# Editing an antibody Fv against a Bacteroidota carrier domain-containing protein

The target is a carrier domain-containing protein from a Bacteroidota bacterium.

Target sequence: MDKREIREFVVGLLKEKLLLFDISGDELNDKFDLVKSGLLDSMAFIDLIAETEEKYEIEIDFEKLADSPGFSTMGGLISFIINA

Starting Fv, with heavy and light chains each numbered sequentially: VH: EVQLVESGGGLVQPGGSLRLSCSASGFTLSKAGMHWVRQVPGKGLVWISFTHKQPNKRAYADSVRGRFIISRDNAKNTLYLEMNNLRGEDTAVYYCARHDYPTLDWGQGTLVTVSS VL: DIQLTQSPDSLAVSLGERATINCKSSQSLFLEGKNKNALNWYQQRPGQPPRLLIHWASTRASGVPDRFSGSGFGTDFTLTITSLQAEDVAIYYCQQAVDFRLTFGQGTKLEIK

The two are predicted to dock like this:
């Protein structure tokens, strides 16, 4: 799995919210926190995880993800998708 | 009107097991994130477990991980907490709560007492 | 984890006077995208479940009297109760609404002096 493809897929899923909040996709670097920024509430973040699991036919260990520092950052999410 | 009614609390010996139920009405359980929160009598509120509307997204506080199991039966609109290997420190009022971002809807609570 | 520390642990205030309760978070609760702080306040009277008083740090919940107000930013928040009344005897909790793993302050017990 390619990091760039995963990032593009995730940015694509967020397109409507990014437009609503006037945030460009370029601002979604590895350090951007999808939850702490207010872009997603924590329930919507978990929905995003489920959508990525379906797309890539993987199962992310949610308890391990939730315990990880920076888990709701773009970089954190992509890392869990790659290592699933 | 959203209502959450906990039941199944009672007196249990250390090492025992108990299953709590939370009957939901006024909303569809399958579309909601749900929590269990407990309160030792005279003490503060402590989160213990969460389940997302996606069925395999569950989480637990360290104090209960491996001993407690949160689950739901969407057909019965009921949330469960299976509690195993109970200890004295598990004595508390147990609340179920619906996640209604940014706030919560609370049940009335059910008391679990773990005592010899 | 986001830890919340309230102060004081308890206070006694005369009827009609002002009570002030503080909540400090180990991390900022400010959500830039929403331009709001994800901090709630609850009241719990004896034998009852928690009742929402304030959400988004400063917004009163429906049916909550004007004498309750919330303020603060980032890591430091305050609940103020003016014109204290007998029914305000309760334990008050702050709660963060950033992480689904809920955390609460330890509670502040308010009594009539």
């Amino acid at each position: 799995m390619d990091k760039r493809e995963i990032r593009e897929f995730v940015v694509g899923l967020l397109k409507e919210k990014l437009l609503l909040f006037d945030i460009s996709g370029d601002e979604l670097n590895d350090k951007f926190d999808l939850v702490k920024s207010g872009l997603l509430d924590s329930m919507a973040f978990i929905d995003l995880i489920a959508e990525t699991e379906e797309k890539y036919e993987i199962e992310i260990d949610f308890e391990k993800l939730a315990d990880s520092p920076g888990f709701s950052t773009m970089g954190g999410l992509i890392s869990f998708i790659i290592n699933a | 009107e959203v209502q959450l009614v906990e039941s199944g609390g009672g007196l249990v010996q250390p090492g025992g097991s108990l299953r709590l139920s939370c009957s939901a009405s006024g909303f569809t359980l399958s579309k909601a994130g749900m929590h269990w929160v407990r309160q030792v009598p005279g003490k503060g509120l402590v989160w213990i477990s969460f389940t997302h509307k996606q069925p395999n997204k569950r989480a637990y506080a360290d104090s209960v991980r491996g001993r407690f199991i949160i689950s739901r039966d969407n057909a019965k609109n009921t949330l469960y907490l299976e509690m195993n290997n109970l200890r004295g420190e598990d004595t508390a009022v147990y609340y179920c709560a619906r996640h209604d971002y940014p706030t919560l809807d609370w049940g009335q609570g059910t008391l679990v007492t773990v005592s010899s | 984890d986001i830890q919340l520390t309230q102060s004081p642990d308890s206070l006694a205030v005369s009827l009609g006077e002002r009570a002030t309760i503080n909540c400090k978070s180990s991390q900022s609760l400010f959500l830039e995208g929403k331009n709001k702080n994800a901090l709630n306040w609850y009241q719990q009277r004896p034998g009852q479940p928690p009742r929402l008083l304030i959400h988004w740090a400063s917004t009163r919940a429906s049916g909550v009297p004007d004498r309750f107000s919330g303020s603060g930013f980032g890591t430091d928040f305050t609940l103020t109760i003016t014109s204290l009344q007998a029914e305000d005897v309760a334990i008050y909790y702050c709660q963060q609404a950033v992480d689904f793993r809920l955390t609460f302050g330890q509670g502040t017990k308010l009594e009539i002096k």

All structures and binding outcomes here are computed rather than measured.

## 1. Heavy Tyr101Asn and light Leu31Val

With heavy Tyr101Asn in CDR-H3 and light Leu31Val in CDR-L1, predicted affinity falls. Asn101 hydrogen-bonds to target Asp41, where the tyrosine rested, and Val31 meets Asp41 instead of target Lys36 and Gly38. The light chain gains backbone hydrogen bonds, but heavy His52 loses target Met43 and heavy Lys53 loses its salt bridge to target Asp47. These losses may outweigh the gains, so the starting design remains the baseline.

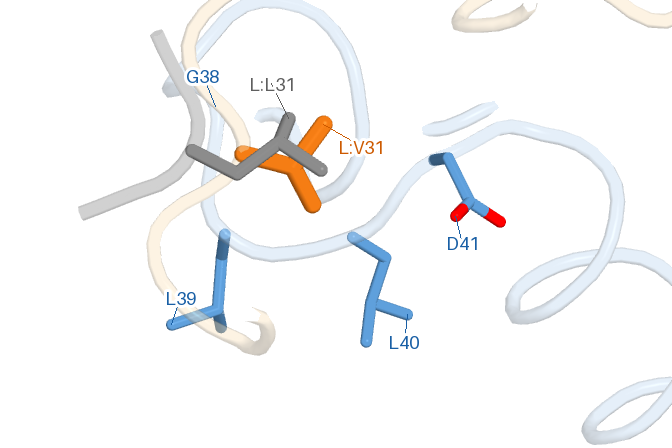
Light Leu31Val near target Gly38 and Asp41, with the old binder laid onto the new pose, the old side chain gray, the new one orange and target residues blue. Each close-up shows one of several predicted models, with close polar atoms joined by dashes; some don't hold up in repeat predictions, and the text doesn't count them.

## 2. Light Arg101Lys

According to the prediction, light Arg101Lys in CDR-L3 makes the binder better at holding the target. Lysine keeps arginine's hydrogen bond to the backbone of target Ala66, settles against that residue and adds a salt bridge to target Asp67. The backbone of light Phe100 also gains a hydrogen bond to target Ser42. The shorter side chain seems to place the same charge more usefully, and this mutant becomes the baseline.

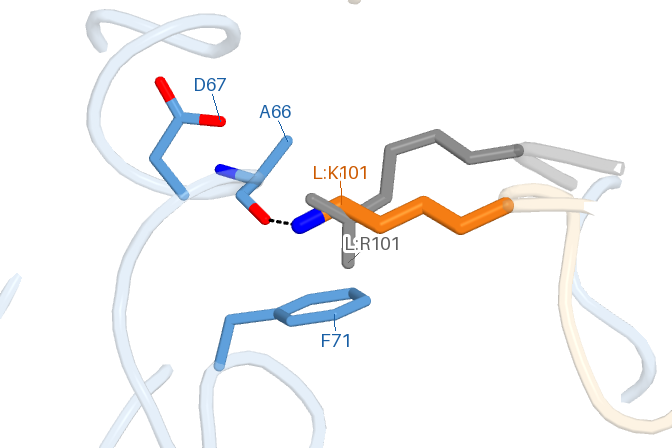
Light Arg101Lys with target Ala66, Asp67 and Phe71.

## 3. Heavy Phe50Lys and light Lys34His

When heavy Phe50Lys in CDR-H2 and light Lys34His in CDR-L1 enter the baseline, modelled binding is greatly weakened. Phe50 lies against target Met43 and Ile46, whereas lysine gives up Ile46 and hydrogen-bonds to target Ser42. His34 stays on target Gly38 and bonds to its backbone, while light Gln27, Phe100 and Lys101 lose hydrogen bonds. Putting a charge on a hydrophobic patch is a plausible cause, though neither edit is tested alone. Both are dropped.

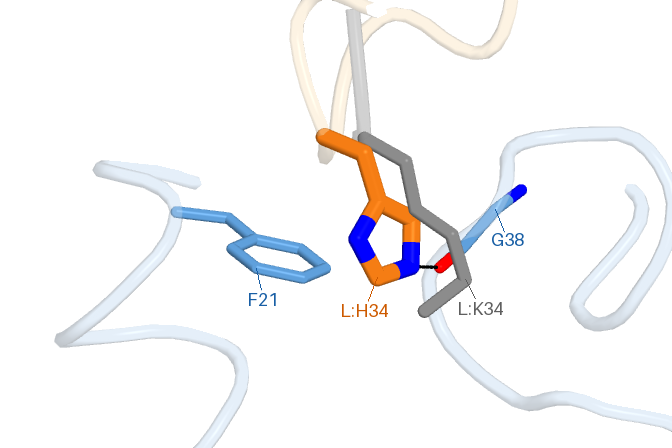
Light Lys34His with target Phe21 and Gly38.

## 4. Light Glu32Tyr and light Phe100Pro

Under light Glu32Tyr and Phe100Pro, computed affinity moves sharply downward. In the baseline, Glu32 makes a backbone hydrogen bond with target Ser37, and Phe100 touches target Ser42, Phe62 and Phe71. The mutant cannot be placed reliably on the target, so its contacts offer no explanation. Proline removes an aromatic ring and constrains the backbone, but either edit could be responsible. Neither is kept.

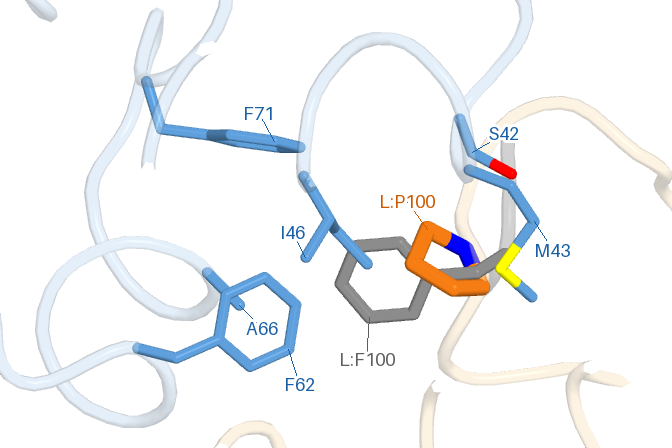
Light Phe100Pro with target Ser42, Phe62 and Phe71.

## 5. Heavy His52Tyr

With heavy His52Tyr in CDR-H2, predicted affinity rises. Tyrosine gives up histidine's hydrogen bond to the backbone of target Met43, but still covers Met43 and Ile46 and now touches and hydrogen-bonds to Asp47. Heavy Phe50 gains target Phe62 and heavy Asn56 bonds to target Glu59, although light Phe100 loses its bond to Ser42. A ring tipped with a hydroxyl appears to suit this border between hydrophobic and acidic surface. The edit joins the baseline.

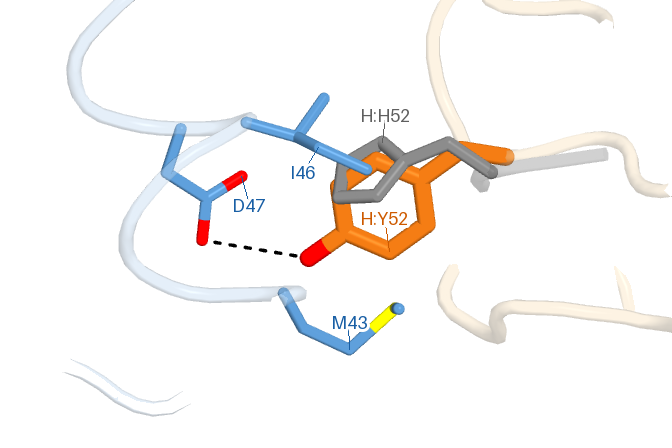
Heavy His52Tyr with target Met43, Ile46 and Asp47.

## 6. Heavy Arg58Lys

The prediction is that heavy Arg58Lys in CDR-H2 leaves the binder about as good at holding the target. Both side chains only graze target Phe62 and Glu63. An unfavorable approach between heavy Asp62 and target Asp67 disappears, as does the hydrogen bond from light Lys101 to Ala66. Position 58 is probably too peripheral for this conservative swap to matter, and the baseline stands.

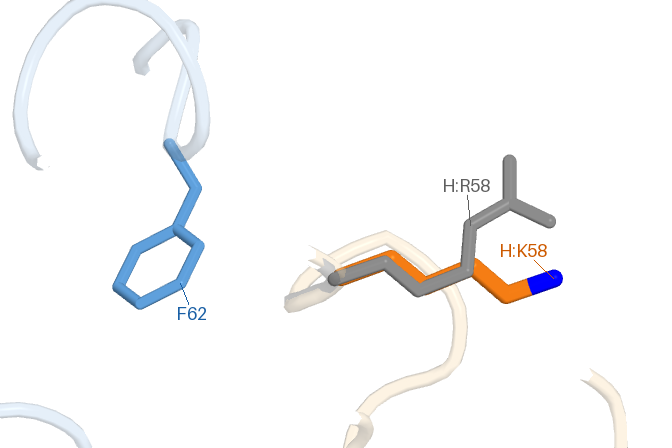
Heavy Arg58Lys with target Phe62.

## 7. Light Phe100Met

When light Phe100Met is introduced, modelled binding is essentially unchanged. Phenylalanine sits against target Phe62, Ala66 and Phe71, while methionine keeps Phe62 and trades the others for Met43. Hydrogen bonds from light Glu32 to Ser37 and light Lys101 to Ala66 are lost. A large, flexible hydrophobic side chain can apparently stand in for the ring, but without a gain, Phe100 stays.

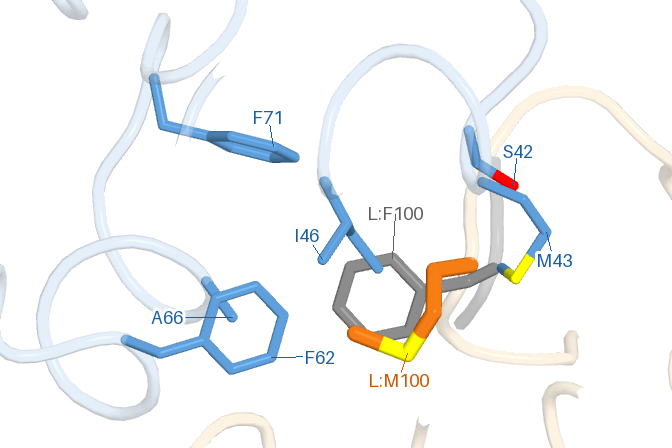
Light Phe100Met with target Met43, Phe62, Ala66 and Phe71.

## 8. Light Lys101Asn

Under light Lys101Asn, computed affinity moves downward. Short and neutral, asparagine merely brushes target Ala66, losing both the hydrogen bond to its backbone and the salt bridge to Asp67. Taken with the arginine comparison, this suggests that the position needs enough length to reach Ala66 and a charge placed to meet Asp67. The baseline keeps lysine.

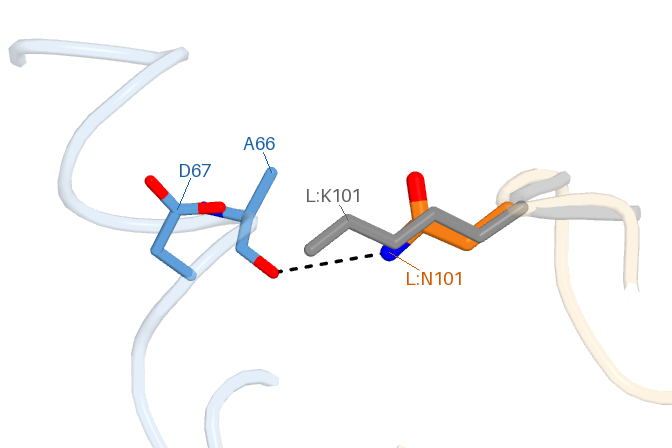
Light Lys101Asn with target Ala66 and Asp67.

## 9. Heavy Tyr101Arg and light Phe100Asn

With heavy Tyr101Arg and light Phe100Asn, predicted affinity falls steeply. Arg101 turns tyrosine's contact with target Asp41 into a salt bridge and also reaches Met43. Asn100 hydrogen-bonds to target Ser42 but leaves Phe62, Ala66 and Phe71, and heavy Phe50 also loses Phe62. The new polar bonds probably cannot repay the lost hydrophobic contact, though the two edits cannot be judged separately. The baseline is unchanged.

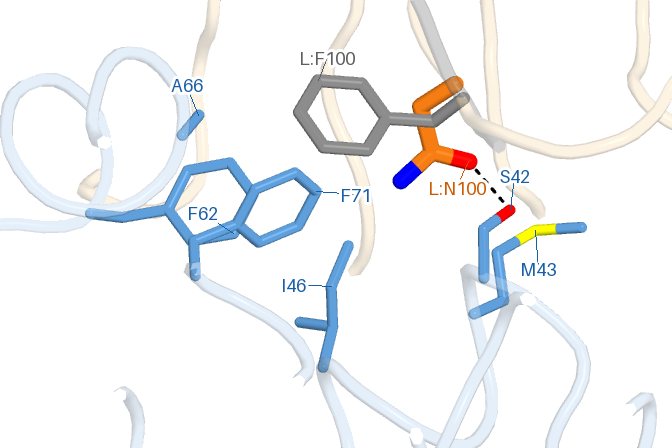
Light Phe100Asn with target Ser42, Phe62, Ala66 and Phe71.

## 10. Light Phe100Thr

According to the prediction, light Phe100Thr makes the binder worse at holding the target. Threonine touches target Met43 in place of Phe62, Ala66 and Phe71, and light Val98 slips off target Lys36. The same light Glu32 and Lys101 hydrogen bonds vanish as with methionine, which is tolerated. The likelier cause is therefore that threonine is too small and polar to cover Phe62. Phe100 is retained.

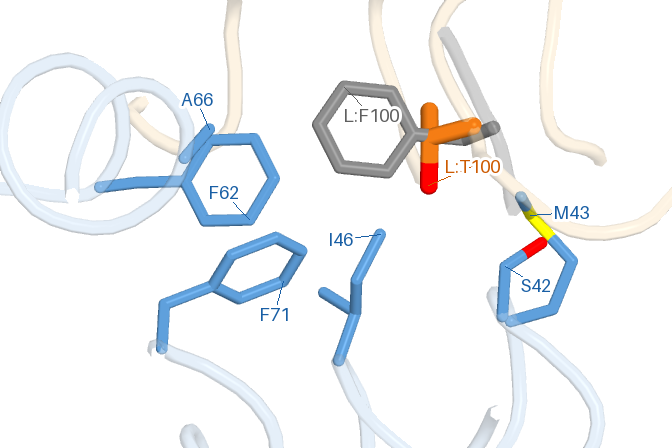
Light Phe100Thr with target Met43, Phe62, Ala66 and Phe71.

## 11. Heavy Lys53Leu and light Phe100Ala

When heavy Lys53Leu in CDR-H2 and light Phe100Ala are introduced, modelled binding is much weaker. The model finds no dependable placement for this mutant, so new contacts cannot be read. Leucine cannot make lysine's salt bridge to target Asp47, and alanine lacks the bulk that phenylalanine sets against target Phe62. Either loss or both may matter, and neither edit goes forward.

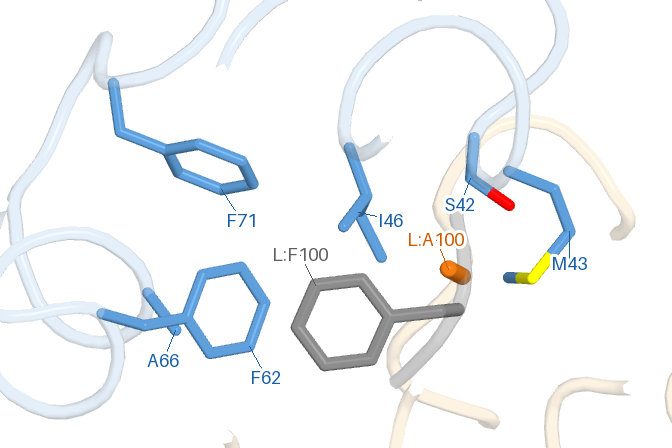
Light Phe100Ala near target Phe62, Ala66 and Phe71, with the mutant laid onto the earlier design's pose.

## 12. Heavy Lys57Met

Under heavy Lys57Met in CDR-H2, computed affinity moves downward. Lysine does two jobs, laying its carbon chain along target Ile46 and Phe62 while its amine pairs with Glu53. Methionine touches target Ile46, Ile49, Ala50 and Phe62 but forms no salt bridge, and heavy Phe50 loses Phe62. Even with added contact from heavy Lys53, the extra packing seems not to replace the charge pair. Lys57 stays.

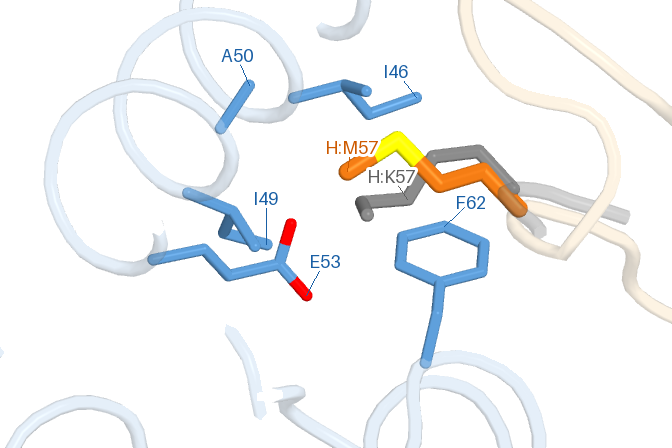
Heavy Lys57Met with target Ile46, Ile49, Ala50, Glu53 and Phe62.

## 13. Light Asp99Thr

With light Asp99Thr in CDR-L3, predicted affinity stays about where it was. Aspartate and threonine each make only glancing contact with target Ser42, and the other contacts hold steady. The charge here appears to contribute little, and the baseline carries on unedited.

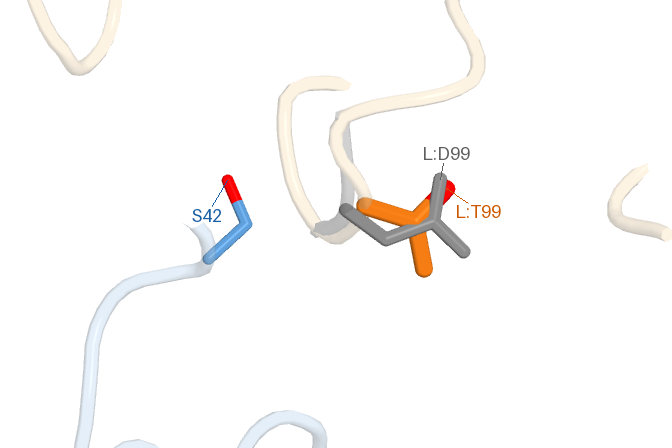
Light Asp99Thr with target Ser42.

## 14. Light Gly33Leu and light Lys34Thr

The prediction is that light Gly33Leu and Lys34Thr in CDR-L1 make the binder better at holding the target. Leu33 keeps glycine's backbone hydrogen bond with target Ser37 and adds a side chain that nestles against Phe21, Ile23, Ser37, Gly38 and Leu39. Thr34 loses lysine's hydrogen bond to Gly38 but still touches that residue and gains Phe21. Light Phe100 lets go of target Phe71. Covering a new hydrophobic patch probably explains the gain, which belongs to the pair. Both edits enter the baseline.

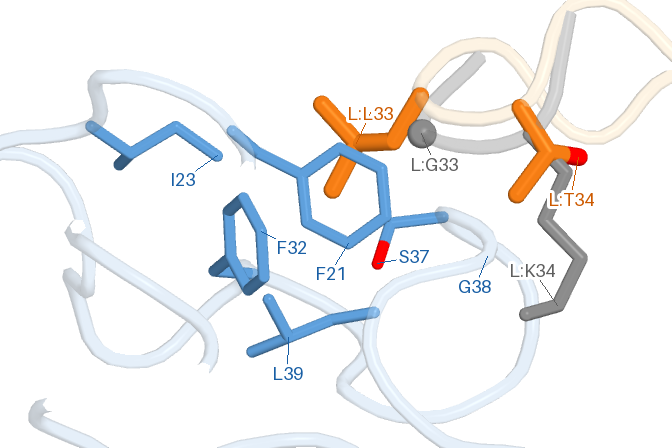
Light Gly33Leu and Lys34Thr with target Phe21, Ile23, Ser37, Gly38 and Leu39.

## 15. Heavy Asn56Trp and light Asp99Tyr

When heavy Asn56Trp in CDR-H2 and light Asp99Tyr are introduced, modelled binding is essentially unchanged. Trp56 only skims target Glu59, to which asparagine hydrogen-bonds, and heavy Gln54 and Lys57 lose target Ala50 and Ile49, respectively. Tyr99 rests on target Val35 and Phe71, where aspartate makes little contact. Gains and losses may cancel, or both positions may matter little. Neither edit is adopted.

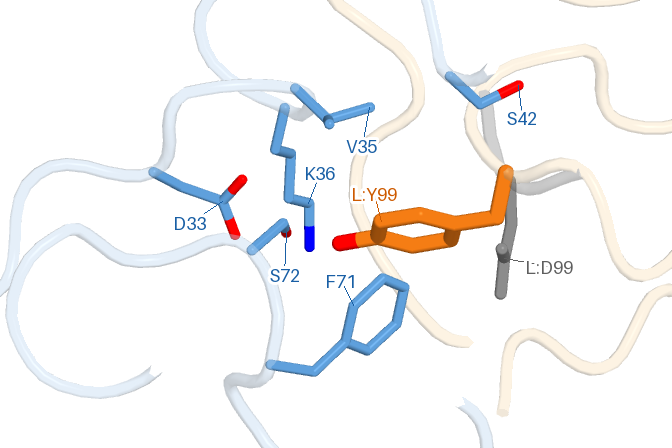
Light Asp99Tyr with target Val35, Ser42 and Phe71.

## The resulting design

The best design is mutant 14, carrying heavy His52Tyr and light Gly33Leu, Lys34Thr and Arg101Lys. It is predicted to bind far better than the start, and its interface is modelled with confidence.

Final sequence: VH: EVQLVESGGGLVQPGGSLRLSCSASGFTLSKAGMHWVRQVPGKGLVWISFTYKQPNKRAYADSVRGRFIISRDNAKNTLYLEMNNLRGEDTAVYYCARHDYPTLDWGQGTLVTVSS VL: DIQLTQSPDSLAVSLGERATINCKSSQSLFLELTNKNALNWYQQRPGQPPRLLIHWASTRASGVPDRFSGSGFGTDFTLTITSLQAEDVAIYYCQQAVDFKLTFGQGTKLEIK

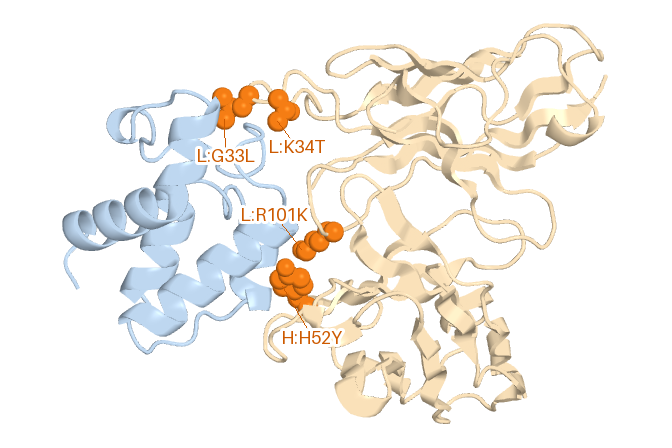
The whole final complex, with the target pale blue, the binder pale orange and the side chains that differ from the start as orange spheres.

## What this target wants from a binder

The predictions favor large side chains over the hydrophobic surface around target Met43, Ile46 and Phe62. Heavy Phe50 and Tyr52 provide this cover, with the tyrosine also bonding to Asp47, and light position 100 accepts phenylalanine or methionine. A second patch, around target Phe21, Ile23 and Leu39, suits the light Leu33 and Thr34 pair, with the loop's backbone bonded to Ser37.

At the acidic rim, the predictions favor well-placed lysines: light 101 for target Asp67, heavy 57 for Glu53 and, on less direct evidence, heavy 53 for Asp47. Heavy 58 and light 99 tolerate the changes tried without benefit.

The predictions argue against small or polar residues at light 100, against neutralizing the rim lysines and, more tentatively, against a charge at heavy 50. A new hydrogen bond or salt bridge is unlikely to help when it comes at the cost of hydrophobic cover.